# Shaping a nanobody against a thioredoxin family protein

A protein surface that mixes oily and charged side chains poses a chemical problem: a binder must bury the nonpolar groups without leaving the polar ones cut off from both water and a partner. The site here lay on a thioredoxin family protein from Pseudomonadota. All structures and binding outcomes below were computed, not measured.

Target sequence: MPLKQFLSTPLLVLFLWSYAGVANAAELLVVEQPNCPYCDRFHAEIAPAYPNTVEGRRAPLRIVQLGDPIENIKPATVTPTFILVDNNQEVDRLVGYPGDDYFWFLIGEMLQKLPQ

Starting nanobody: DVQLVESGGGLVQAGGSLRVSCAASGRTFSTTIIGWFRQAPGKEREFVAAIRWSSGNTYYADSVKGRFTISRDSAKNTVYLQMNSLKPEDTAVYYCAAPPVVRAGSTYYVVDDGYWGQGTQVTVSS

Co-folded model of the target and the binder:
């Protein structure tokens, strides 16, 4: 096989994908702890589908334990607490889980505050 | 103590239009979200549309986007759901609700169970 074809195609695609992976993605932090019934409801009702939604692709979920420090983010004191972070800065937070019906609306509203 | 009263339900032919209303009494809507939900016989209640009172921001279920419009009239303390291009599958009892969430600055707090109206029946005939 020609050396040019191998080097130009696969490496360029991988290189572009790596640049996309470094872009400033927002994150949705979930602060939780063991023995948390509303955390359990969130994980049963929302979390399985979340990565496959527009919301989940825009702000991927990251789980954080209560008490763990988060750079530039004031600590949560209630679990679950959902914190939308963009460029290492808190945009909004939701203290408590409001159930499936309102969770999507509230997260969607929070996401509308993100730039373009 | 918020009381929510729906009105405007009725029988309409497929392709037709209907507007339902949700009037609130008691405390102000000013810091809350008002939602419409519906429940068809034998099905679970599902979200239809919501509006944040203060900003007018709206959100719709995919099944109703482009056909339904939620709006508010602050002078009448009332939320409306304009339903166009109605289909038989839109047949349901429509409920308005205030969710168990309040906002302080950039923080949303889950507080109580929400407030629900008694519902208004919408029937779409084929």
């Amino acid at each position: 096989m020609p050396l040019k074809q191998f080097l130009s195609t696969p490496l360029l695609v991988l290189f572009l994908w790596s640049y996309a992976g470094v872009a400033n993605a927002a994150e949705l932090l979930v602060v939780e702890q063991p023995n948390c019934p509303y955390c359990d409801r969130f994980h049963a009702e929302i979390a399985p589908a979340y990565p496959n939604t527009v919301e989940g692709r825009r702000a991927p979920l990251r789980i954080v334990q209560l008490g763990d420090p988060i750079e530039n983010i004031k600590p949560a004191t209630v679990t679950p607490t959902f914190i939308l972070v963009d460029n290492n800065q808190e945009v909004d937070r939701l203290v408590g889980y409001p159930g499936d019906d309102y969770f999507w609306f509230l997260i969607g509203e929070m996401l509308q505050k993100l730039p373009q | 103590d918020v009381q929510l009263v729906e009105s405007g339900g009725g029988l309409v032919q497929a392709g037709g239009s209907l507007r339902v209303s949700c009037a609130a009494s008691g405390r102000t809507f000013s810091t809350t979200i008002i939602g419409w939900f519906r429940q068809a016989p034998g099905k679970e209640r599902e979200f239809v549309a919501a509006i944040r009172w203060s900003s007018g921001n709206t959100y719709y279920a995919d099944s109703v986007k482009g056909r339904f419009t939620i709006s508010r009239d602050s002078a009448k303390n009332t939320v409306y759901l304009q339903m166009n291009s109605l289909k038989p599958e839109d047949t349901a009892v429509y409920y308005c609700a205030a969710p168990p969430v309040v906002r302080a600055g950039s923080t949303y707090y889950v507080v109580d169970d929400g407030y629900w109206g008694q519902g208004t029946q919408v029937t779409v005939s084929s």

Numbering runs sequentially along each chain rather than following an antibody scheme. Each candidate was compared with the parent, the best design at that point.

## S106R

With S106R in the binder's third variable loop, CDR3, the complex was predicted to form less readily. The mutation replaced a small hydroxyl side chain with a long, positive one. Neither design could be placed reliably on the target, so contacts could not explain the loss.

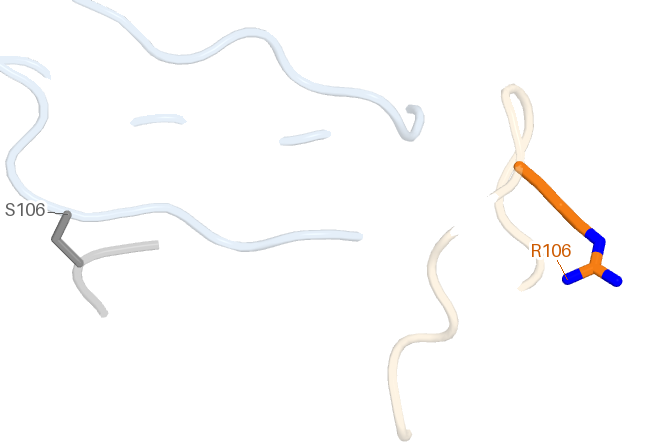
S106R is shown with the old binder laid onto the new pose, the old side chain gray and the new orange; target residues, blue in close-ups, are too distant to be drawn. Each close-up shows one of several predicted models, with close polar atoms joined by dashes; the description keeps to bonds found in a majority of the models.

## T107Y

T107Y, when placed in the parent, left predicted binding about where it was. An aromatic ring replaced a short, branched side chain in CDR3, but the docking remained uncertain, and threonine stayed.

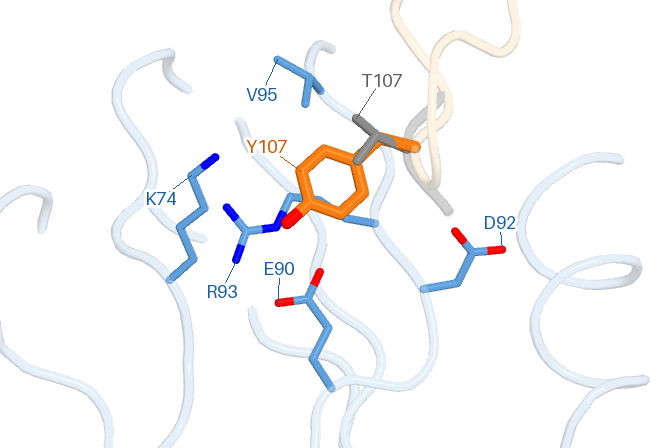
T107Y is shown with target K74, E90, D92, R93 and V95.

## V110L

Introducing V110L gave looser predicted binding. Leucine kept this CDR3 position hydrophobic while adding a carbon and moving the branch outward. Without a trustworthy pose, the cause remained open, and valine was retained.

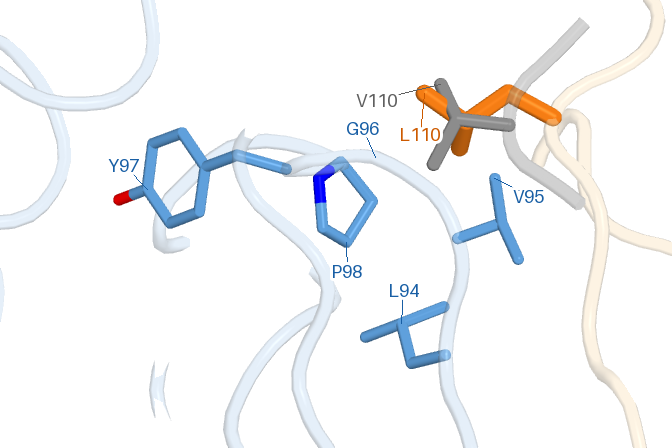
V110L is shown with target residues L94 through P98.

## Y108A

Y108A amounted to a downgrade in computed binding. Alanine removed a large aromatic surface from CDR3, although the binder's placement was too uncertain to identify a lost contact.

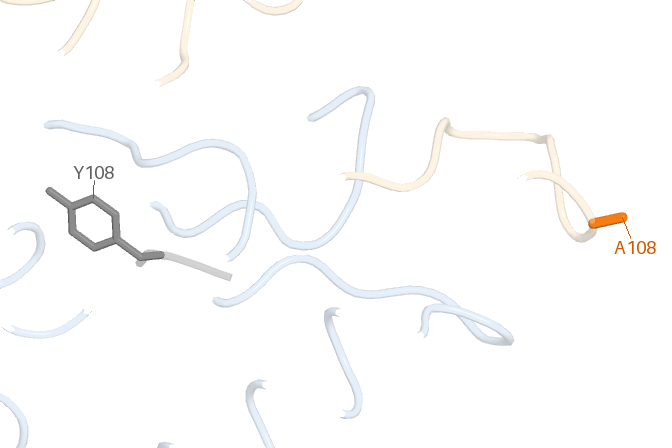
Y108A is shown with the old binder laid onto the new pose and no target residue near enough to draw.

## Y108Q

When the binder underwent Y108Q, its complex was expected to form less readily. Glutamine offered more reach than alanine but ended in a polar amide. Again, no dependable interface was available to interpret.

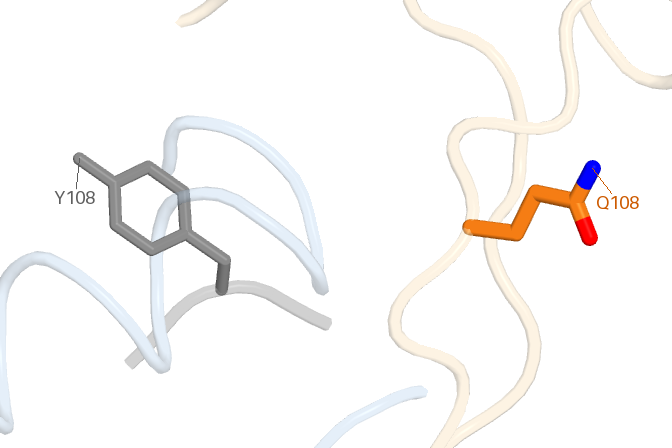
Y108Q is shown with the old binder superimposed on the new pose and no target residue in drawing range.

## Y108R

Y108R shifted modelled binding unfavorably, with the docking still unresolved. Small, polar and charged replacements had all fallen below tyrosine, suggesting that this position benefited from nonpolar bulk. The starting nanobody remained the parent.

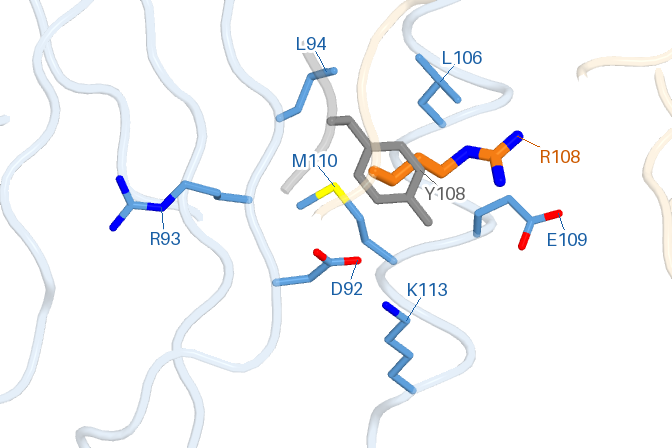
Y108R is shown with target D92, R93, L94, L106, E109, M110 and K113.

## P99L

Introducing P99L produced tighter predicted binding. The binder now had an interpretable pose, in which L99 of CDR3 rested against target Y102. Leucine may have supplied a better hydrophobic partner for that ring, or removing proline may have freed the loop to rearrange. This candidate became the parent.

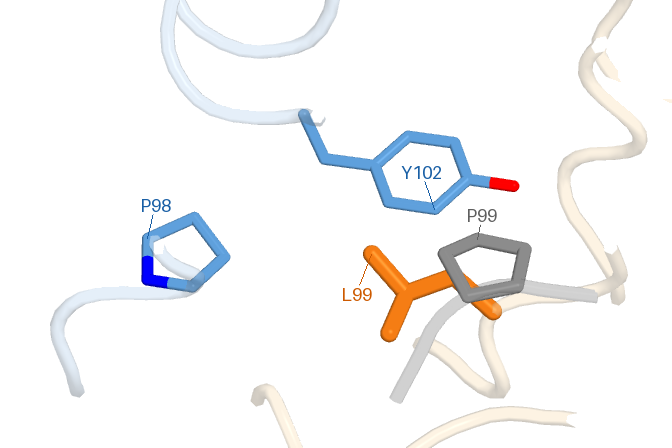
P99L is shown with target P98 and Y102.

## G114P

G114P was a large upgrade to predicted binding. Binder G114, late in CDR3, had made no consistent target contact, whereas proline lay against target Y102. Binder V110 also gained contact with target L94.

Proline plausibly both added nonpolar surface and restrained a flexible backbone. The mutation was carried forward, so the same loop had now benefited from losing one proline and gaining another.

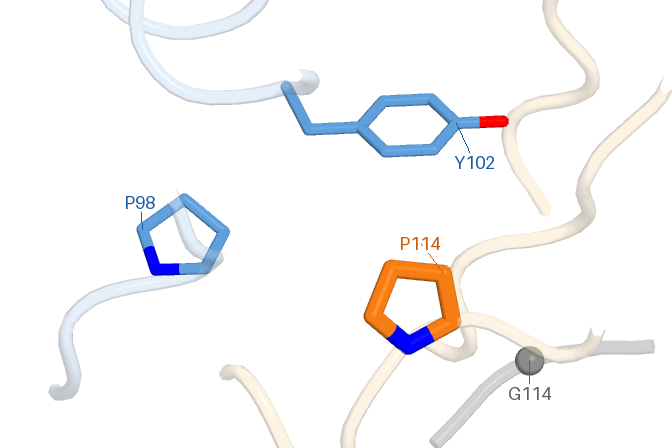
G114P is shown with target P98 and Y102.

## Y108M

With Y108M, the complex was predicted to form much more readily. Tyrosine had made backbone-to-backbone hydrogen bonds with R93 and V95 on a target strand. Methionine preserved these and added packing against target L94, L106 and M110. Elsewhere, binder A97 met target Y102 and binder R103 formed a salt bridge with target D92, while binder I33 lost contact with target L106.

A flexible, nonpolar chain probably fitted between the target's strand and helix better than a rigid ring. That reading also suited the losses with alanine, glutamine and arginine, although those arose in an earlier parent. Y108M was kept.

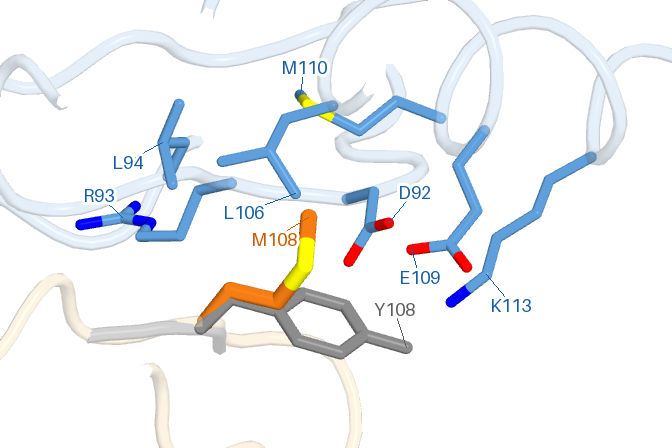
Y108M is shown with target D92, R93, L94, L106, E109, M110 and K113.

## P114L

P114L, placed in the new parent, shifted predicted binding unfavorably. Leucine touched target D101 as well as Y102, which proline had already reached. Binder I33 and R52 gained packing against target L106 and E109, respectively, but the hydrogen bond from the I33 backbone to target Y102 disappeared.

That bond, or proline's rigidity, may have been worth more than the added contacts. Proline stayed.

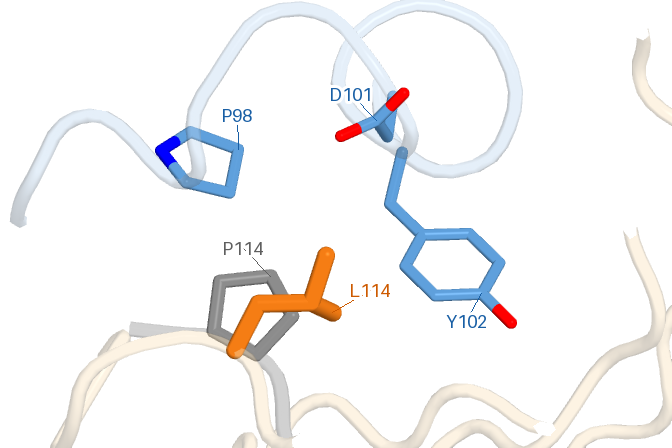
P114L is shown with target P98, D101 and Y102.

## A97Y

Introducing A97Y gave far looser modelled binding. At the base of CDR3, both residues contacted target Y102 and hydrogen-bonded to it through their backbone. The differences lay around them: binder I33 and V101 gained contact with target L106, and binder R52 with target E109. Meanwhile, binder I33 lost its backbone bond to target Y102, and binder V110 and W116 lost their packing against target L94 and D101, respectively.

Such scattered changes suggested that the interface had to distort to accommodate the ring. Alanine was retained.

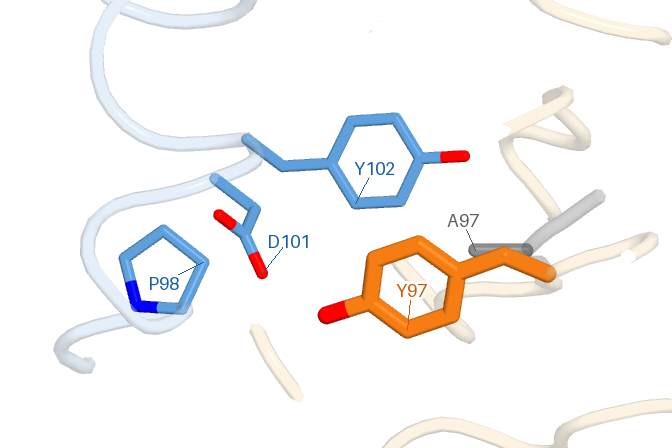
A97Y is shown with target P98, D101 and Y102.

## Y59Q

Y59Q counted as an upgrade to computed binding. In CDR2, tyrosine had leaned against target F105 and E109. Glutamine kept the F105 contact and added a hydrogen bond to that residue's backbone. Binder N57 gained a hydrogen bond to target E109 and binder I33 regained target L106, although binder A97 stopped packing against target Y102.

The slimmer amide may have served the polar groups of this target helix better than the ring had. This candidate became the parent.

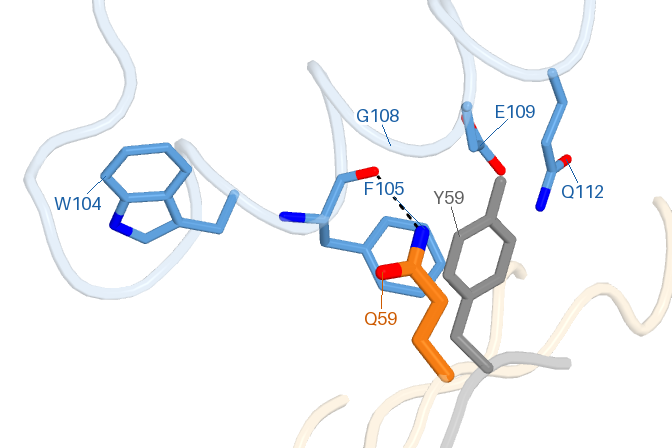
Y59Q is shown with target W104, F105, G108, E109 and Q112.

## G105W

After G105W, the complex was expected to form about as readily as before. Glycine and tryptophan alike only grazed target K113 from this CDR3 position. The large ring apparently found little to bury itself against, and the parent kept glycine.

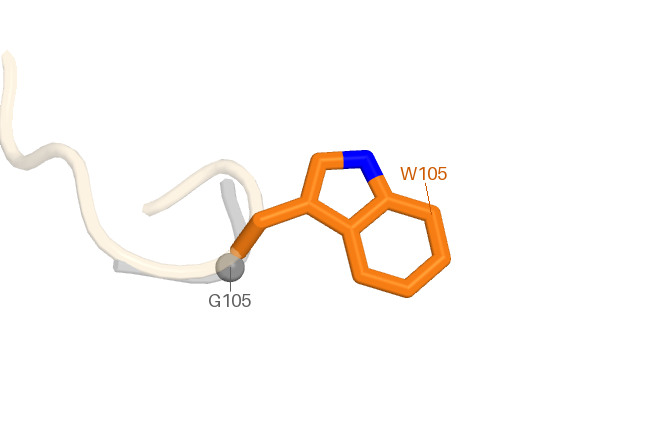
G105W is shown with no target residue close enough to draw.

## Y109R

Y109R left predicted binding essentially unchanged. Arginine maintained tyrosine's contact with target V95, although neighboring binder V110 lost its packing against target L94. Arginine's hydrocarbon stem may have stood in for the ring. The mutation was not carried forward.

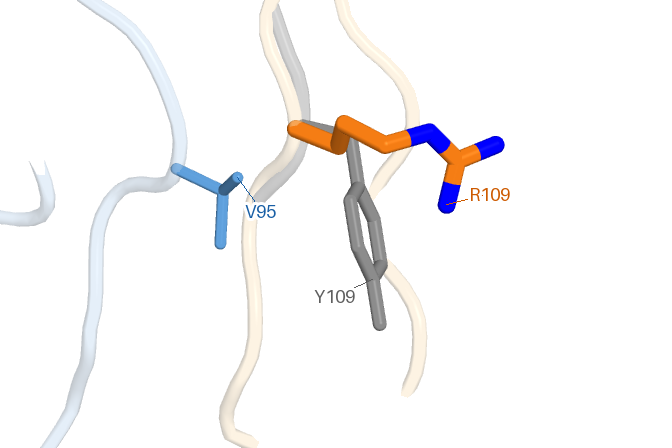
Y109R is shown with target V95.

## I33F

Introducing I33F led to much looser predicted binding. In CDR1, isoleucine had nestled among target Y102, F105 and L106, with its backbone hydrogen-bonded to Y102. Phenylalanine kept F105 and L106 and reached E109, but lost both interactions with Y102. Binder N57 also lost its bond to target E109.

New packing of binder F47 against target F105, and binder A97 against target Y102, did not compensate. The ring was probably the wrong shape for this space, and isoleucine stayed.

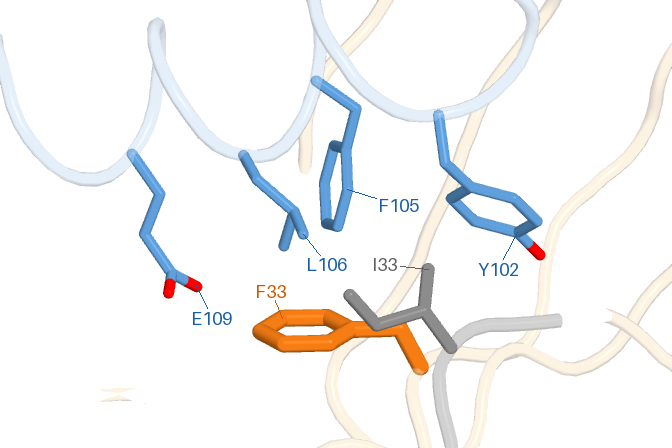
I33F is shown with target Y102, F105, L106 and E109.

## A50S

A50S was a steep downgrade to modelled binding. Both versions of this CDR2 residue touched target F105, and binder A97 gained packing against target Y102, so the contacts alone did not explain the loss. One possibility was that serine's hydroxyl gave up water beside the aromatic ring without finding a replacement partner. Alanine was kept.

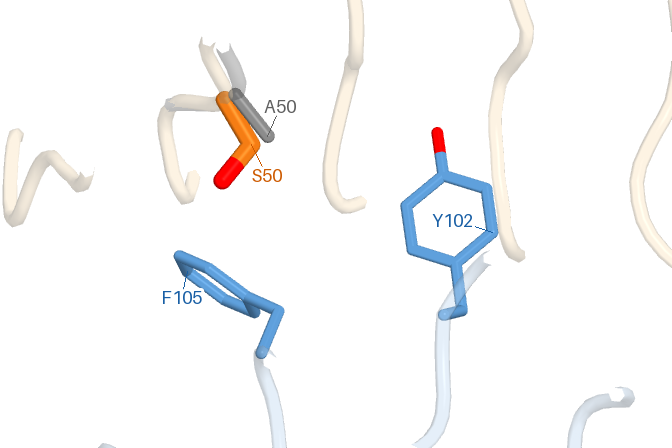
A50S is shown with target Y102 and F105.

## Y59Q + P99L + Y108M + G114P

The best design overall carried Y59Q + P99L + Y108M + G114P. It was predicted to bind far better than the starting nanobody, with a confidently modelled interface.

Final sequence: DVQLVESGGGLVQAGGSLRVSCAASGRTFSTTIIGWFRQAPGKEREFVAAIRWSSGNTQYADSVKGRFTISRDSAKNTVYLQMNSLKPEDTAVYYCAALPVVRAGSTMYVVDDPYWGQGTQVTVSS

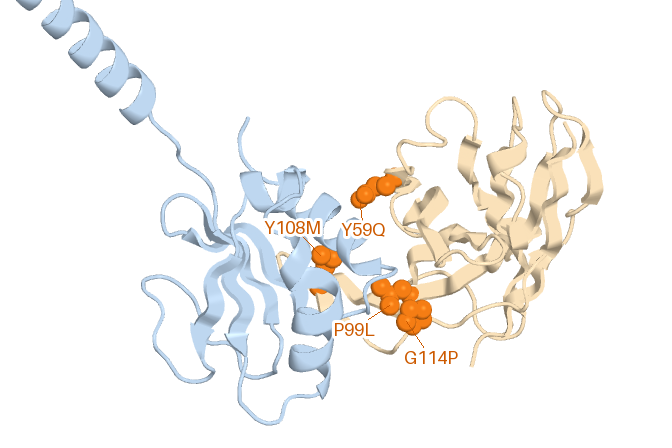
The whole final complex is shown with the target pale blue, the binder pale orange and the side chains that differ from the start as orange spheres.

## What this target wants from a binder

The predictions favored a close, largely nonpolar fit around target Y102, F105 and L106. Binder I33, L99 and P114 supplied aliphatic surfaces around Y102, which also hydrogen-bonded to the backbones of binder I33, G35 and A97. Target F105 was best served by a small, nonpolar residue at binder position 50 and an amide at 59 that could reach its backbone.

Along the target strand, the favored design paired the backbones of binder S106, M108 and V110 with target R93 and V95. A flexible hydrophobic side chain at binder position 108 reached target L94, L106 and M110. Complementary charges accompanied this core, with binder R45, R52 and R103 meeting target D101, E109 and D92, respectively, though no mutation tested those arginines directly.

The predictions argued against aromatic bulk at binder positions 33 and 97, a hydroxyl at 50, leucine at 110 or in place of P114, and tiny or strongly polar residues at 108. They favored side chains that fitted the available space and preserved the surrounding hydrogen bonds over those that merely touched more of the target.